# Fitting an antibody to a DUF6950 protein

A surface that mixes oily side chains with charged ones poses a chemical problem: a binder must cover the first kind without stranding the second away from water. Here that surface belongs to a DUF6950 domain-containing protein from Limimaricola cinnabarinus, and the binder is an antibody Fv. All structures and binding outcomes below are computed, not measured.

Target: MAGRLQRGTHDCLTAACATSLALWGRDPLAGGPPRYRTFTAAQRIIRAAGGILAWSRQTFEGAGMRLTDTPGPGDLALIETSRAKGGATYALCIGTGEYAAKATDGLAIVQGEIIGAWAWE

Starting design: VH: EVKLVESGGGLVAPGGSLKLSCAASGFTFNSDGDSWVRQTPEKRLEWVAYIDKDGSDKYYPDTVKGRFTISRDNAKNTLYLQMSSLKSEDTAIYYCIRKINGKKYWGQGTTLTVSS VL: DVLMTQTPLSLPVSLGDQASISCRSSQTFVGDYFIYYLEWYLQKPGQSPKLLIYRASLRFSGVPDRFSGSGSGTDFTLKISRVEAEDLGVYYCFQYYKDNRTFGGGTKLEIK

Here is the predicted structure of the unmutated complex.
């Protein structure tokens, strides 16, 4: 059972991966969503993997995705939202430099530096 | 390809001032943030200035704060470092670093020597 | 401020050897998601430094896959699986954490 987060990375992750599954027929979370109930529990999982980039690479590349520097529409991305806090969100590329992420009240268009991006091929 | 060329280095007496320039050749680009880094005669690399994308945030280490000022002219695609109250320990090769379309570019360096 | 300590200061090798260079930061992490803004550079004689690895583990465009970066927390490593003559020079780590930006002291990779 997937954990719940109020403003959770979990919601952004599962939304982005579900959309990728719907678009491409392949699930970036092939081993199931990560299990955690709090942000602190998620941080422990992320830290144990070596950081959110390392966790994302292990998970998405393990599911068969490839890391890319130039994501296109429908590709999965991890976008920096705050350098000062080390914040990031999962999103889908919708165009050059534009990404759609799950927000509390729907979708938000985010812009930012790409931490990592993945494509099915 | 983007190429960066620094200029304005030279020999200056202690207490003097000098302004370095860094011009990009090629197409005009939006910068995502720019820096000056110096390399001492002992080969240590030291960051000395940063300016963000829109120029609103500038950062300096304590060793140069109040003496060095970074600025940028986007119309001329040129980065500047104004240096004043120069000391012998400021002797170094000064590199500009510009982040353009997610990529960092280093210039060739210009040498500042502060000596009596 | 973040202090970056590199070891060793000098690393003599034979061509074809594996080389390993360590960089340790004075702080445990850089944010809630442990994004490590750590880079590795190579400076060859007479040249400006060139980026090899960013975000601790990502190879920059055109960098051969014999270069790999790893690490988390405060400890980071650059490995070269088979040293070639073009790999000789001084390696620097660099971390930008918050408003501080700090280079390591350098490691000279040289022939025995």
């Amino acid at each position: 059972m997937a954990g719940r987060l109020q403003r959770g990375t979990h919601d952004c992750l599962t939304a982005a991966c579900a959309t990728s599954l719907a678009l491409w027929g392949r699930d970036p979370l092939a081993g199931g969503p990560p299990r955690y109930r709090t942000f602190t529990a998620a941080q422990r999982i992320i830290r144990a993997a070596g950081g959110i980039l390392a966790w994302s690479r292990q998970t998405f590349e393990g599911a068969g995705m490839r890391l890319t520097d130039t994501p296109g529409p429908g590709d999965l991305a991890l976008i920096e939202t705050s350098r000062a806090k080390g914040g990031a969100t999962y999103a889908l590329c919708i165009g050059t430099g534009e990404y759609a992420a799950k927000a509390t009240d729907g979708l938000a268009i985010v812009q930012g530096e790409i931490i990592g991006a993945w494509a099915w091929e | 390809e983007v190429k960066l060329v620094e200029s304005g280095g030279g020999l200056v007496a202690p207490g003097g001032s000098l302004k370095l320039s860094c011009a990009a050749s090629g197409f005009t680009f939006n910068s995502d943030g720019d820096s000056w880094v110096r390399q001492t005669p002992e080969k240590r690399l030291e960051w000395v200035a940063y300016i963000d994308k829109d120029g609103s945030d500038k950062y300096y280490p304590d060793t140069v704060k109040g003496r060095f000022t970074i600025s940028r002219d986007n119309a001329k695609n040129t980065l500047y470092l104004q240096m004043s109250s120069l000391k012998s320990e400021d002797t170094a090769i000064y590199y500009c670093i510009r982040k353009i379309n997610g990529k960092k570019y280093w210039g060739q360096g210009t040498t500042l020597t502060v000596s009596s | 401020d973040v202090l970056m300590t590199q070891t060793p200061l000098s690393l003599p090798v034979s061509l074809g050897d594996q080389a390993s260079i360590s960089c340790r930061s004075s702080q445990t992490f850089v944010g809630d998601y442990f994004i490590y803004y750590l880079e590795w550079y190579l400076q060859k004689p007479g040249q400006s430094p060139k980026l090899l690895i960013y975000r601790a583990s990502l190879r920059f465009s055109g960098v051969p896959d014999r270069f790999s970066g790893s690490g988390s927390g405060t400890d980071f490593t650059l490995k070269i699986s088979r040293v070639e003559a073009e790999d000789l020079g001084v390696y620097y780590c660099f971390q930008y954490y918050k408003d501080n930006r700090t280079f390591g002291g350098g490691t000279k990779l040289e022939i025995k």

Numbering is sequential along each chain. Antibody residues carry HC (heavy chain) or LC (light chain); unmarked residues are the target's. The starting design is the first running best.

## LC p.Phe34Gly/p.Leu58Met

LC Phe34, in CDR-L1, rests against Gln43 and Arg47, while LC Leu58, in CDR-L2, meets Leu53 and Arg57. Would these changes help or hurt?

Hurt, badly, the prediction says. No reliable pose emerges. Glycine removes a ring and loosens the backbone, a plausible cause, though methionine may contribute.

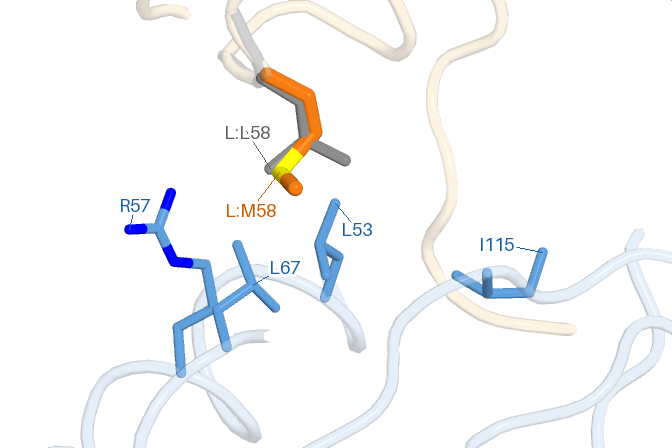
LC p.Leu58Met overlaid on the earlier pose near Leu53, Arg57, Leu67 and Ile115, with the old side chain gray, the new orange and target residues blue. The close-ups each come from a single predicted structure, whose polar contacts are dashed; the text goes by what most predictions agree on, which may be fewer bonds.

## HC p.Lys99Leu / LC p.Phe34Val

HC Lys99, in CDR-H3, forms a salt bridge with Glu113 but sits near the like-charged Arg83. LC Phe34 covers Gln43 and Arg47. Are both replacements tolerated?

No, predicted affinity falls sharply, and the antibody has no convincing placement. Leucine cannot form the salt bridge and valine lacks the ring's reach; either could be responsible.

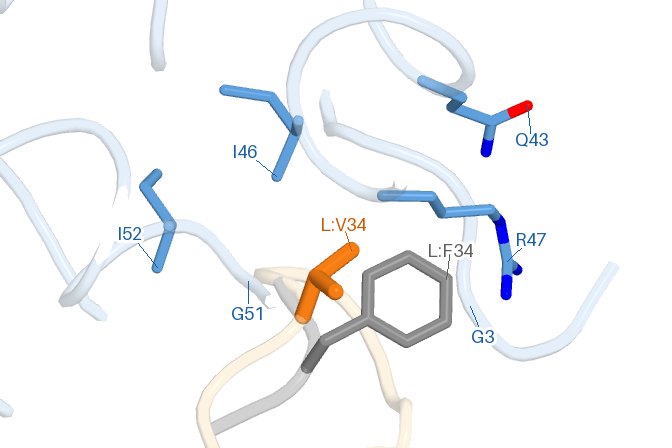
LC p.Phe34Val near Gln43, Ile46 and Arg47.

## HC p.Lys99Arg / LC p.Ile35Val

HC Lys99 pairs with Glu113, and LC Ile35 nestles against Ile52 and Ile115. Does this pair of changes raise, lower or preserve binding?

It greatly lowers predicted binding, leaving the pose uncertain. Both swaps are conservative, but arginine might clash with Arg83, or valine might leave a hydrophobic gap.

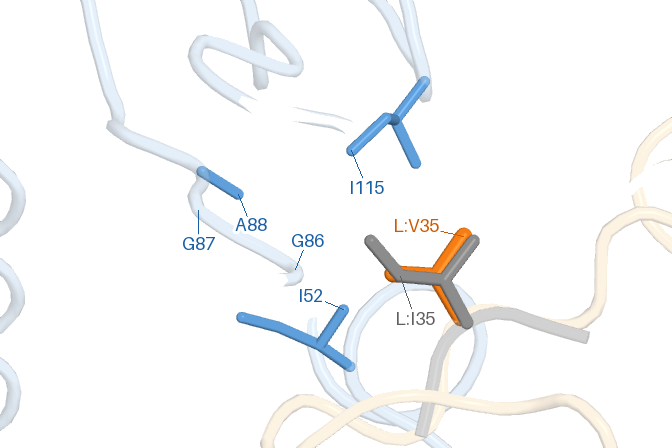
LC p.Ile35Val near Ile52 and Ile115.

## HC p.Ile100Val / LC p.Arg55Tyr

HC Ile100 has no steady target contact. LC Arg55 bridges to Glu113, hydrogen-bonds to the Ile114 backbone and leans on Ile115. Would this design beat the running best?

Most likely, yes: predicted binding improves, and it becomes the running best. LC Tyr55 keeps only the Ile115 contact, and HC Val100 stays clear of the target. A ring may suit that oily neighbor better than a charge does, although neither change is tried alone.

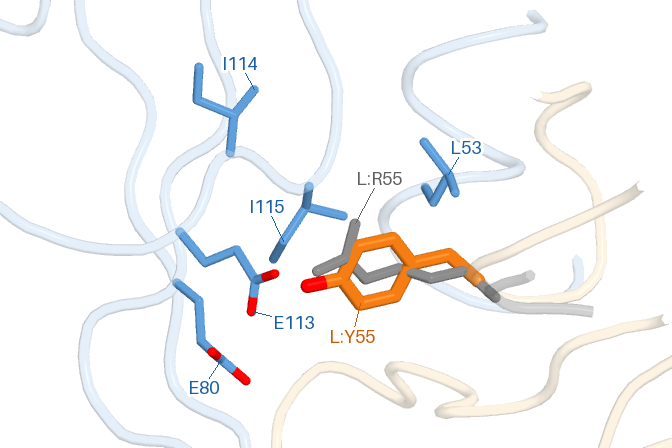
LC p.Arg55Tyr near Glu113, Ile114 and Ile115.

## LC p.Asp32Lys/p.Tyr97Trp

LC Asp32 touches Phe39 and makes a backbone hydrogen bond with Gln43. LC Tyr97, in CDR-L3, grazes Arg83 and Ala84. Is this design an improvement or a regression?

Neither; it is predicted to perform on par and is not kept. LC Lys32 retains Phe39 without the hydrogen bond, and LC Trp97 only brushes Arg83. The charge at LC 32 seems to matter little.

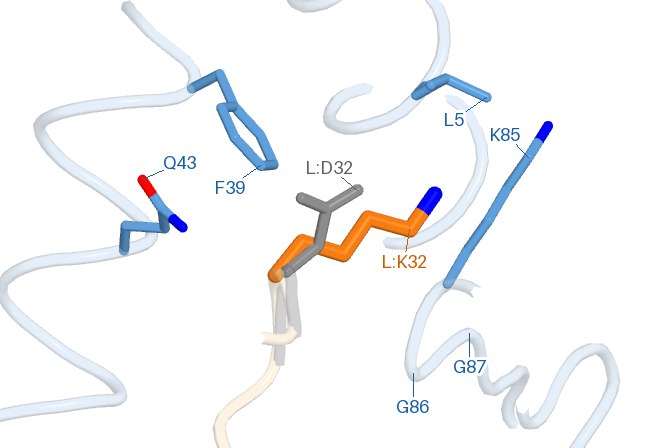
LC p.Asp32Lys near Phe39, Gln43 and Lys85.

## LC p.Tyr37Trp/p.Tyr55Phe

LC Tyr37 hydrogen-bonds to Glu80 and lies against Arg83, while LC Tyr55 covers Ile115. Would exchanging these rings help or hurt?

Hurt, and heavily, in the model, which finds no dependable pose. Tryptophan may be too bulky beside Glu80, though the hydroxyl lost from LC 55 could also matter.

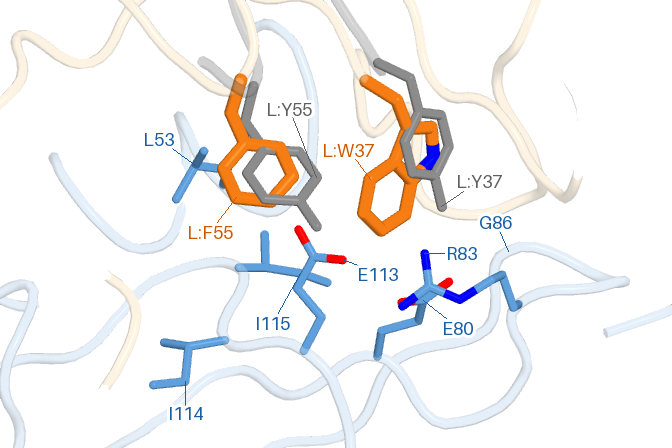
LC p.Tyr37Trp/p.Tyr55Phe near Glu80, Arg83 and Ile115.

## LC p.Tyr33Asp

LC Tyr33 contacts Thr9, Phe39, Ile52, Gly87 and Ala88. It also hydrogen-bonds to Thr9 and, backbone to backbone, to Ile52. Is aspartate tolerated here?

No, much of the predicted affinity is lost, along with any credible pose. A short, charged side chain probably cannot fill this largely nonpolar niche, and burying it would be costly.

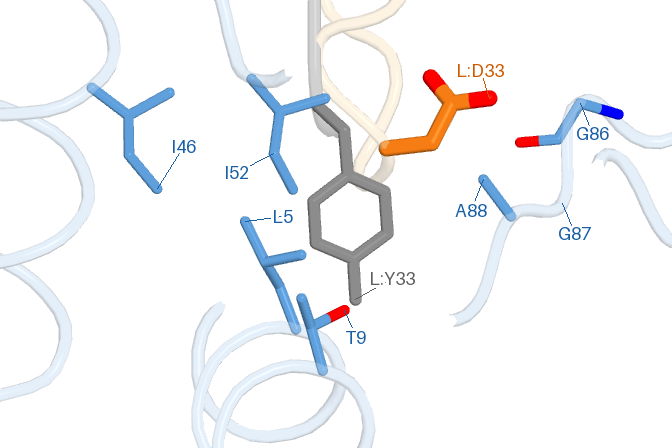
LC p.Tyr33Asp near Thr9, Ile46, Ile52 and Ala88.

## LC p.Ser57Ile/p.Leu58Asn

LC Ser57 makes a backbone hydrogen bond with Arg57, and LC Leu58 touches Leu53, Arg57 and Leu67. Do these changes raise, lower or preserve binding?

They raise predicted binding, and both carry forward. LC Ile57 keeps the backbone bond and now presses against Leu53, Ala54 and Arg57. LC Asn58 still meets both leucines, adding hydrogen bonds to Arg57 and the Ile115 backbone. Nearby, the backbone of LC Ser61 bonds to Asp69. The pair seems to put oily and polar groups where each finds partners.

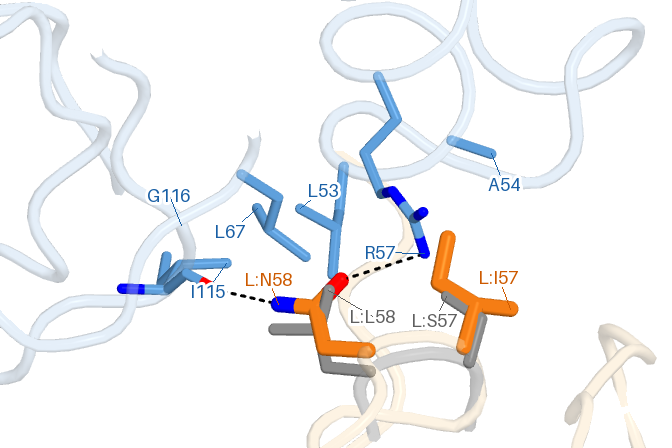
LC p.Ser57Ile/p.Leu58Asn near Leu53, Ala54, Arg57, Leu67 and Ile115.

## LC p.Tyr97Phe

LC Tyr97 now has no lasting contact with the target. Would removing its hydroxyl beat the running best?

Probably not; they are predicted to be even, so the running best stands. LC Phe97 merely skims Arg83, suggesting that the hydroxyl contributes little.

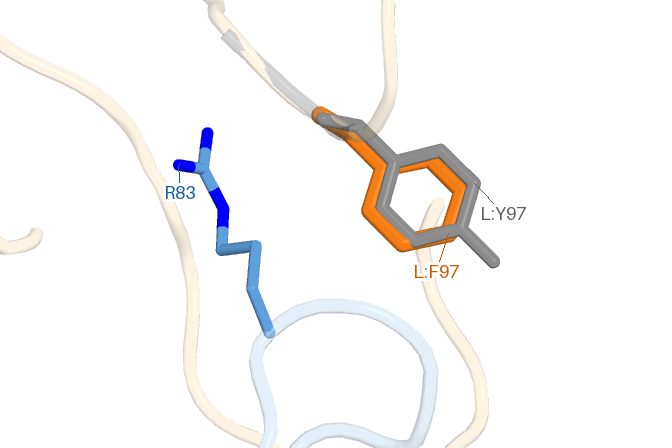
LC p.Tyr97Phe near Arg83.

## HC p.Phe29Tyr/p.Lys104Ser

Neither HC Phe29, in CDR-H1, nor HC Lys104, in CDR-H3, steadily touches the target. Is changing both an improvement or a regression?

A regression, by prediction. HC Tyr29 reaches Gly97, HC Ser104 stays out of contact, and LC Tyr55 gains a hydrogen bond to Glu113. These contacts do not explain the decline.

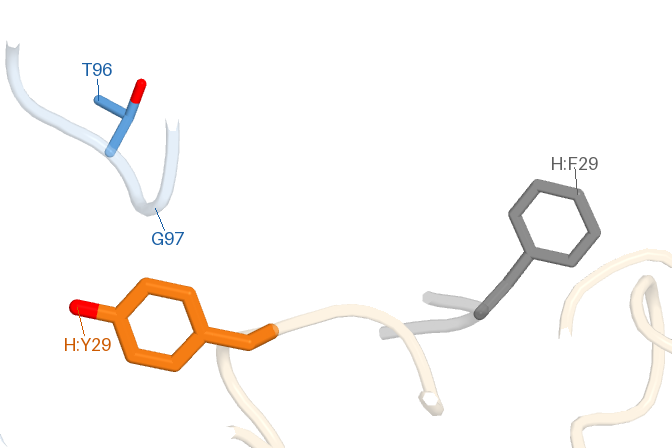
HC p.Phe29Tyr near Thr96 and Gly97, with the old binder overlaid on the new pose.

## HC p.Phe29Tyr

HC Phe29 makes no steady contact. Would tyrosine there, on its own, help or hurt?

Neither, really: predicted binding holds level, and the change is dropped. HC Tyr29 does not engage the target. The previous decline therefore probably involves HC p.Lys104Ser, alone or in combination.

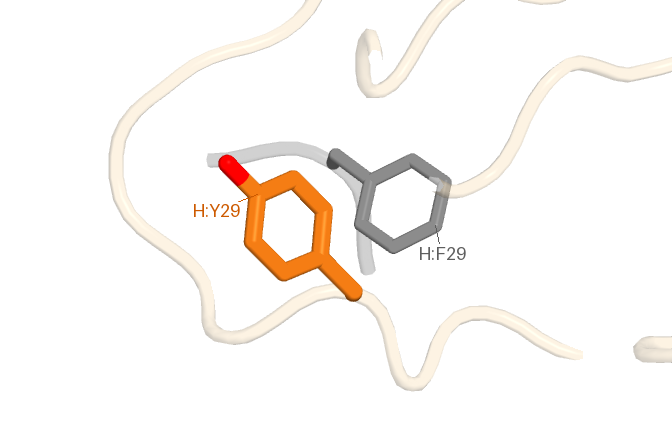
HC p.Phe29Tyr, with no target residue close enough to draw.

## HC p.Phe29Tyr / LC p.Tyr97Phe

Both original rings lack stable target contacts. Are the two swaps tolerated together?

Yes, with predicted affinity about unchanged, so the running best stays. Neither new ring settles on the target, consistent with two peripheral positions.

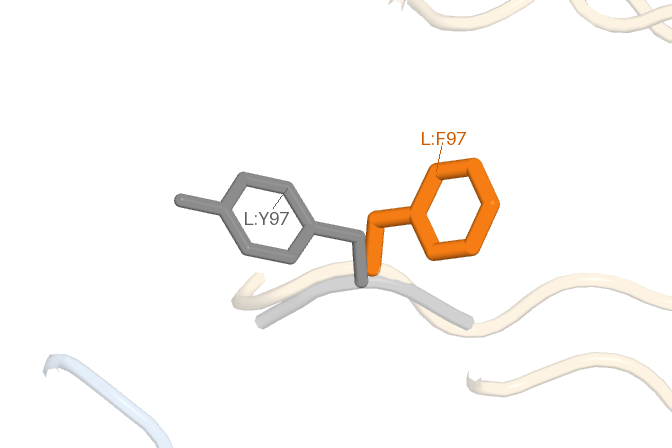
LC p.Tyr97Phe, with no target residue within drawing range.

## LC p.Tyr36Pro/p.Asn58Pro

LC Tyr36 lightly touches Gly50. LC Asn58 meets Leu53 and Leu67 and hydrogen-bonds to Arg57 and Ile115. Do two prolines raise, lower or preserve binding?

They lower predicted binding steeply. LC Pro36 makes no steady contact, LC Pro58 keeps only Leu53, and LC Ile57 loses its backbone bond to Arg57. Proline cannot donate hydrogen bonds and may distort either loop.

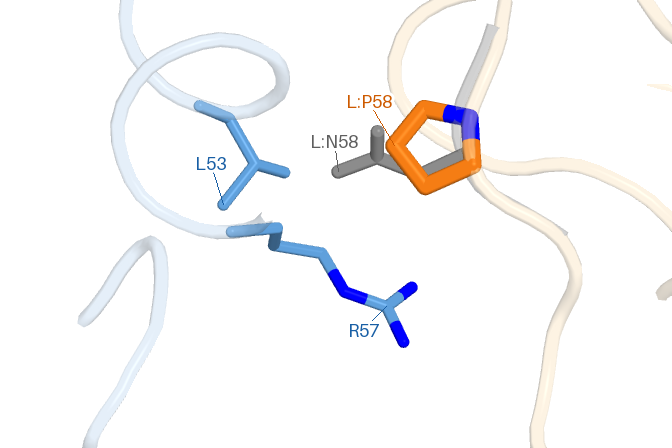
LC p.Asn58Pro near Leu53 and Arg57, with the old binder overlaid on the new pose.

## LC p.Tyr37His

LC Tyr37 hydrogen-bonds to Glu80 and lies against both Glu80 and Arg83. Would histidine beat the running best?

Most likely, yes: it is predicted to bind better and is kept. LC His37 holds Glu80 but releases Arg83. LC Tyr55 now also hydrogen-bonds to Glu80, and LC Arg101 no longer sits near the like-charged Arg83. The smaller ring may let its neighbors settle around the acid.

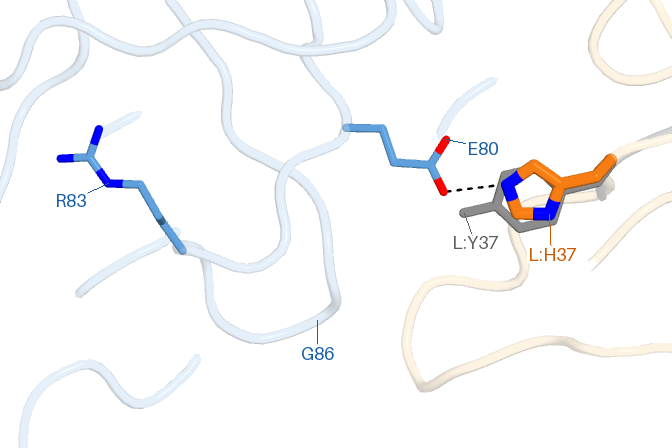
LC p.Tyr37His near Glu80, Arg83 and Gly86.

## LC p.Phe29Ile/p.Arg101His

LC Phe29, in CDR-L1, and LC Arg101, in CDR-L3, have no persistent target contacts. Is replacing them an improvement or a regression?

A predicted regression. Neither replacement engages the target, and the small contact shifts elsewhere offer no clear explanation. An indirect effect on loop shape is possible.

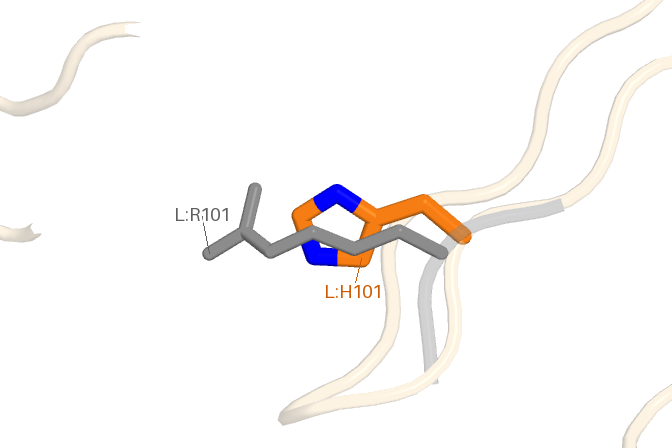
LC p.Arg101His, with no target residue near enough to show.

## What this target wants

The best design overall combines HC p.Ile100Val with LC p.Tyr37His/p.Arg55Tyr/p.Ser57Ile/p.Leu58Asn. It is predicted to bind far better than the start, with a confidently modelled interface.

Final design: VH: EVKLVESGGGLVAPGGSLKLSCAASGFTFNSDGDSWVRQTPEKRLEWVAYIDKDGSDKYYPDTVKGRFTISRDNAKNTLYLQMSSLKSEDTAIYYCIRKVNGKKYWGQGTTLTVSS VL: DVLMTQTPLSLPVSLGDQASISCRSSQTFVGDYFIYHLEWYLQKPGQSPKLLIYYAINRFSGVPDRFSGSGSGTDFTLKISRVEAEDLGVYYCFQYYKDNRTFGGGTKLEIK

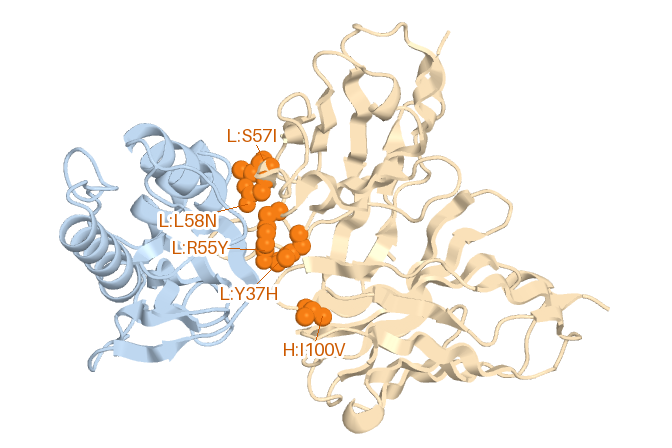
The final complex, with the target pale blue, the binder pale orange and side chains that differ from the start as orange spheres.

The predictions favor an interface carried by CDR-L1 and CDR-L2. In the first loop, that means tyrosine at LC 33 against Thr9 and Ile52, an aromatic ring at LC 34 over Gln43 and Arg47, isoleucine at LC 35 against Ile52 and Ile115, and a compact hydrogen-bonding ring at LC 37 for Glu80.

In the second, they favor tyrosine at LC 55, covering Leu53 and Ile115 while bonding to Glu80, and a branched hydrophobe at LC 57 beside an amide at LC 58. HC Lys99 supplies the salt bridge to Glu113. Of these preferences, only those at LC 33 and LC 37 rest on single changes.

The predictions argue against aspartate at LC 33 and, less certainly because the changes came in pairs, against shrinking LC 34 or LC 35, enlarging LC 37, replacing HC Lys99, or putting proline at LC 36 or LC 58. Aromatic swaps at HC 29 and LC 97 offer little, but even residues that make no contact are not always free to change.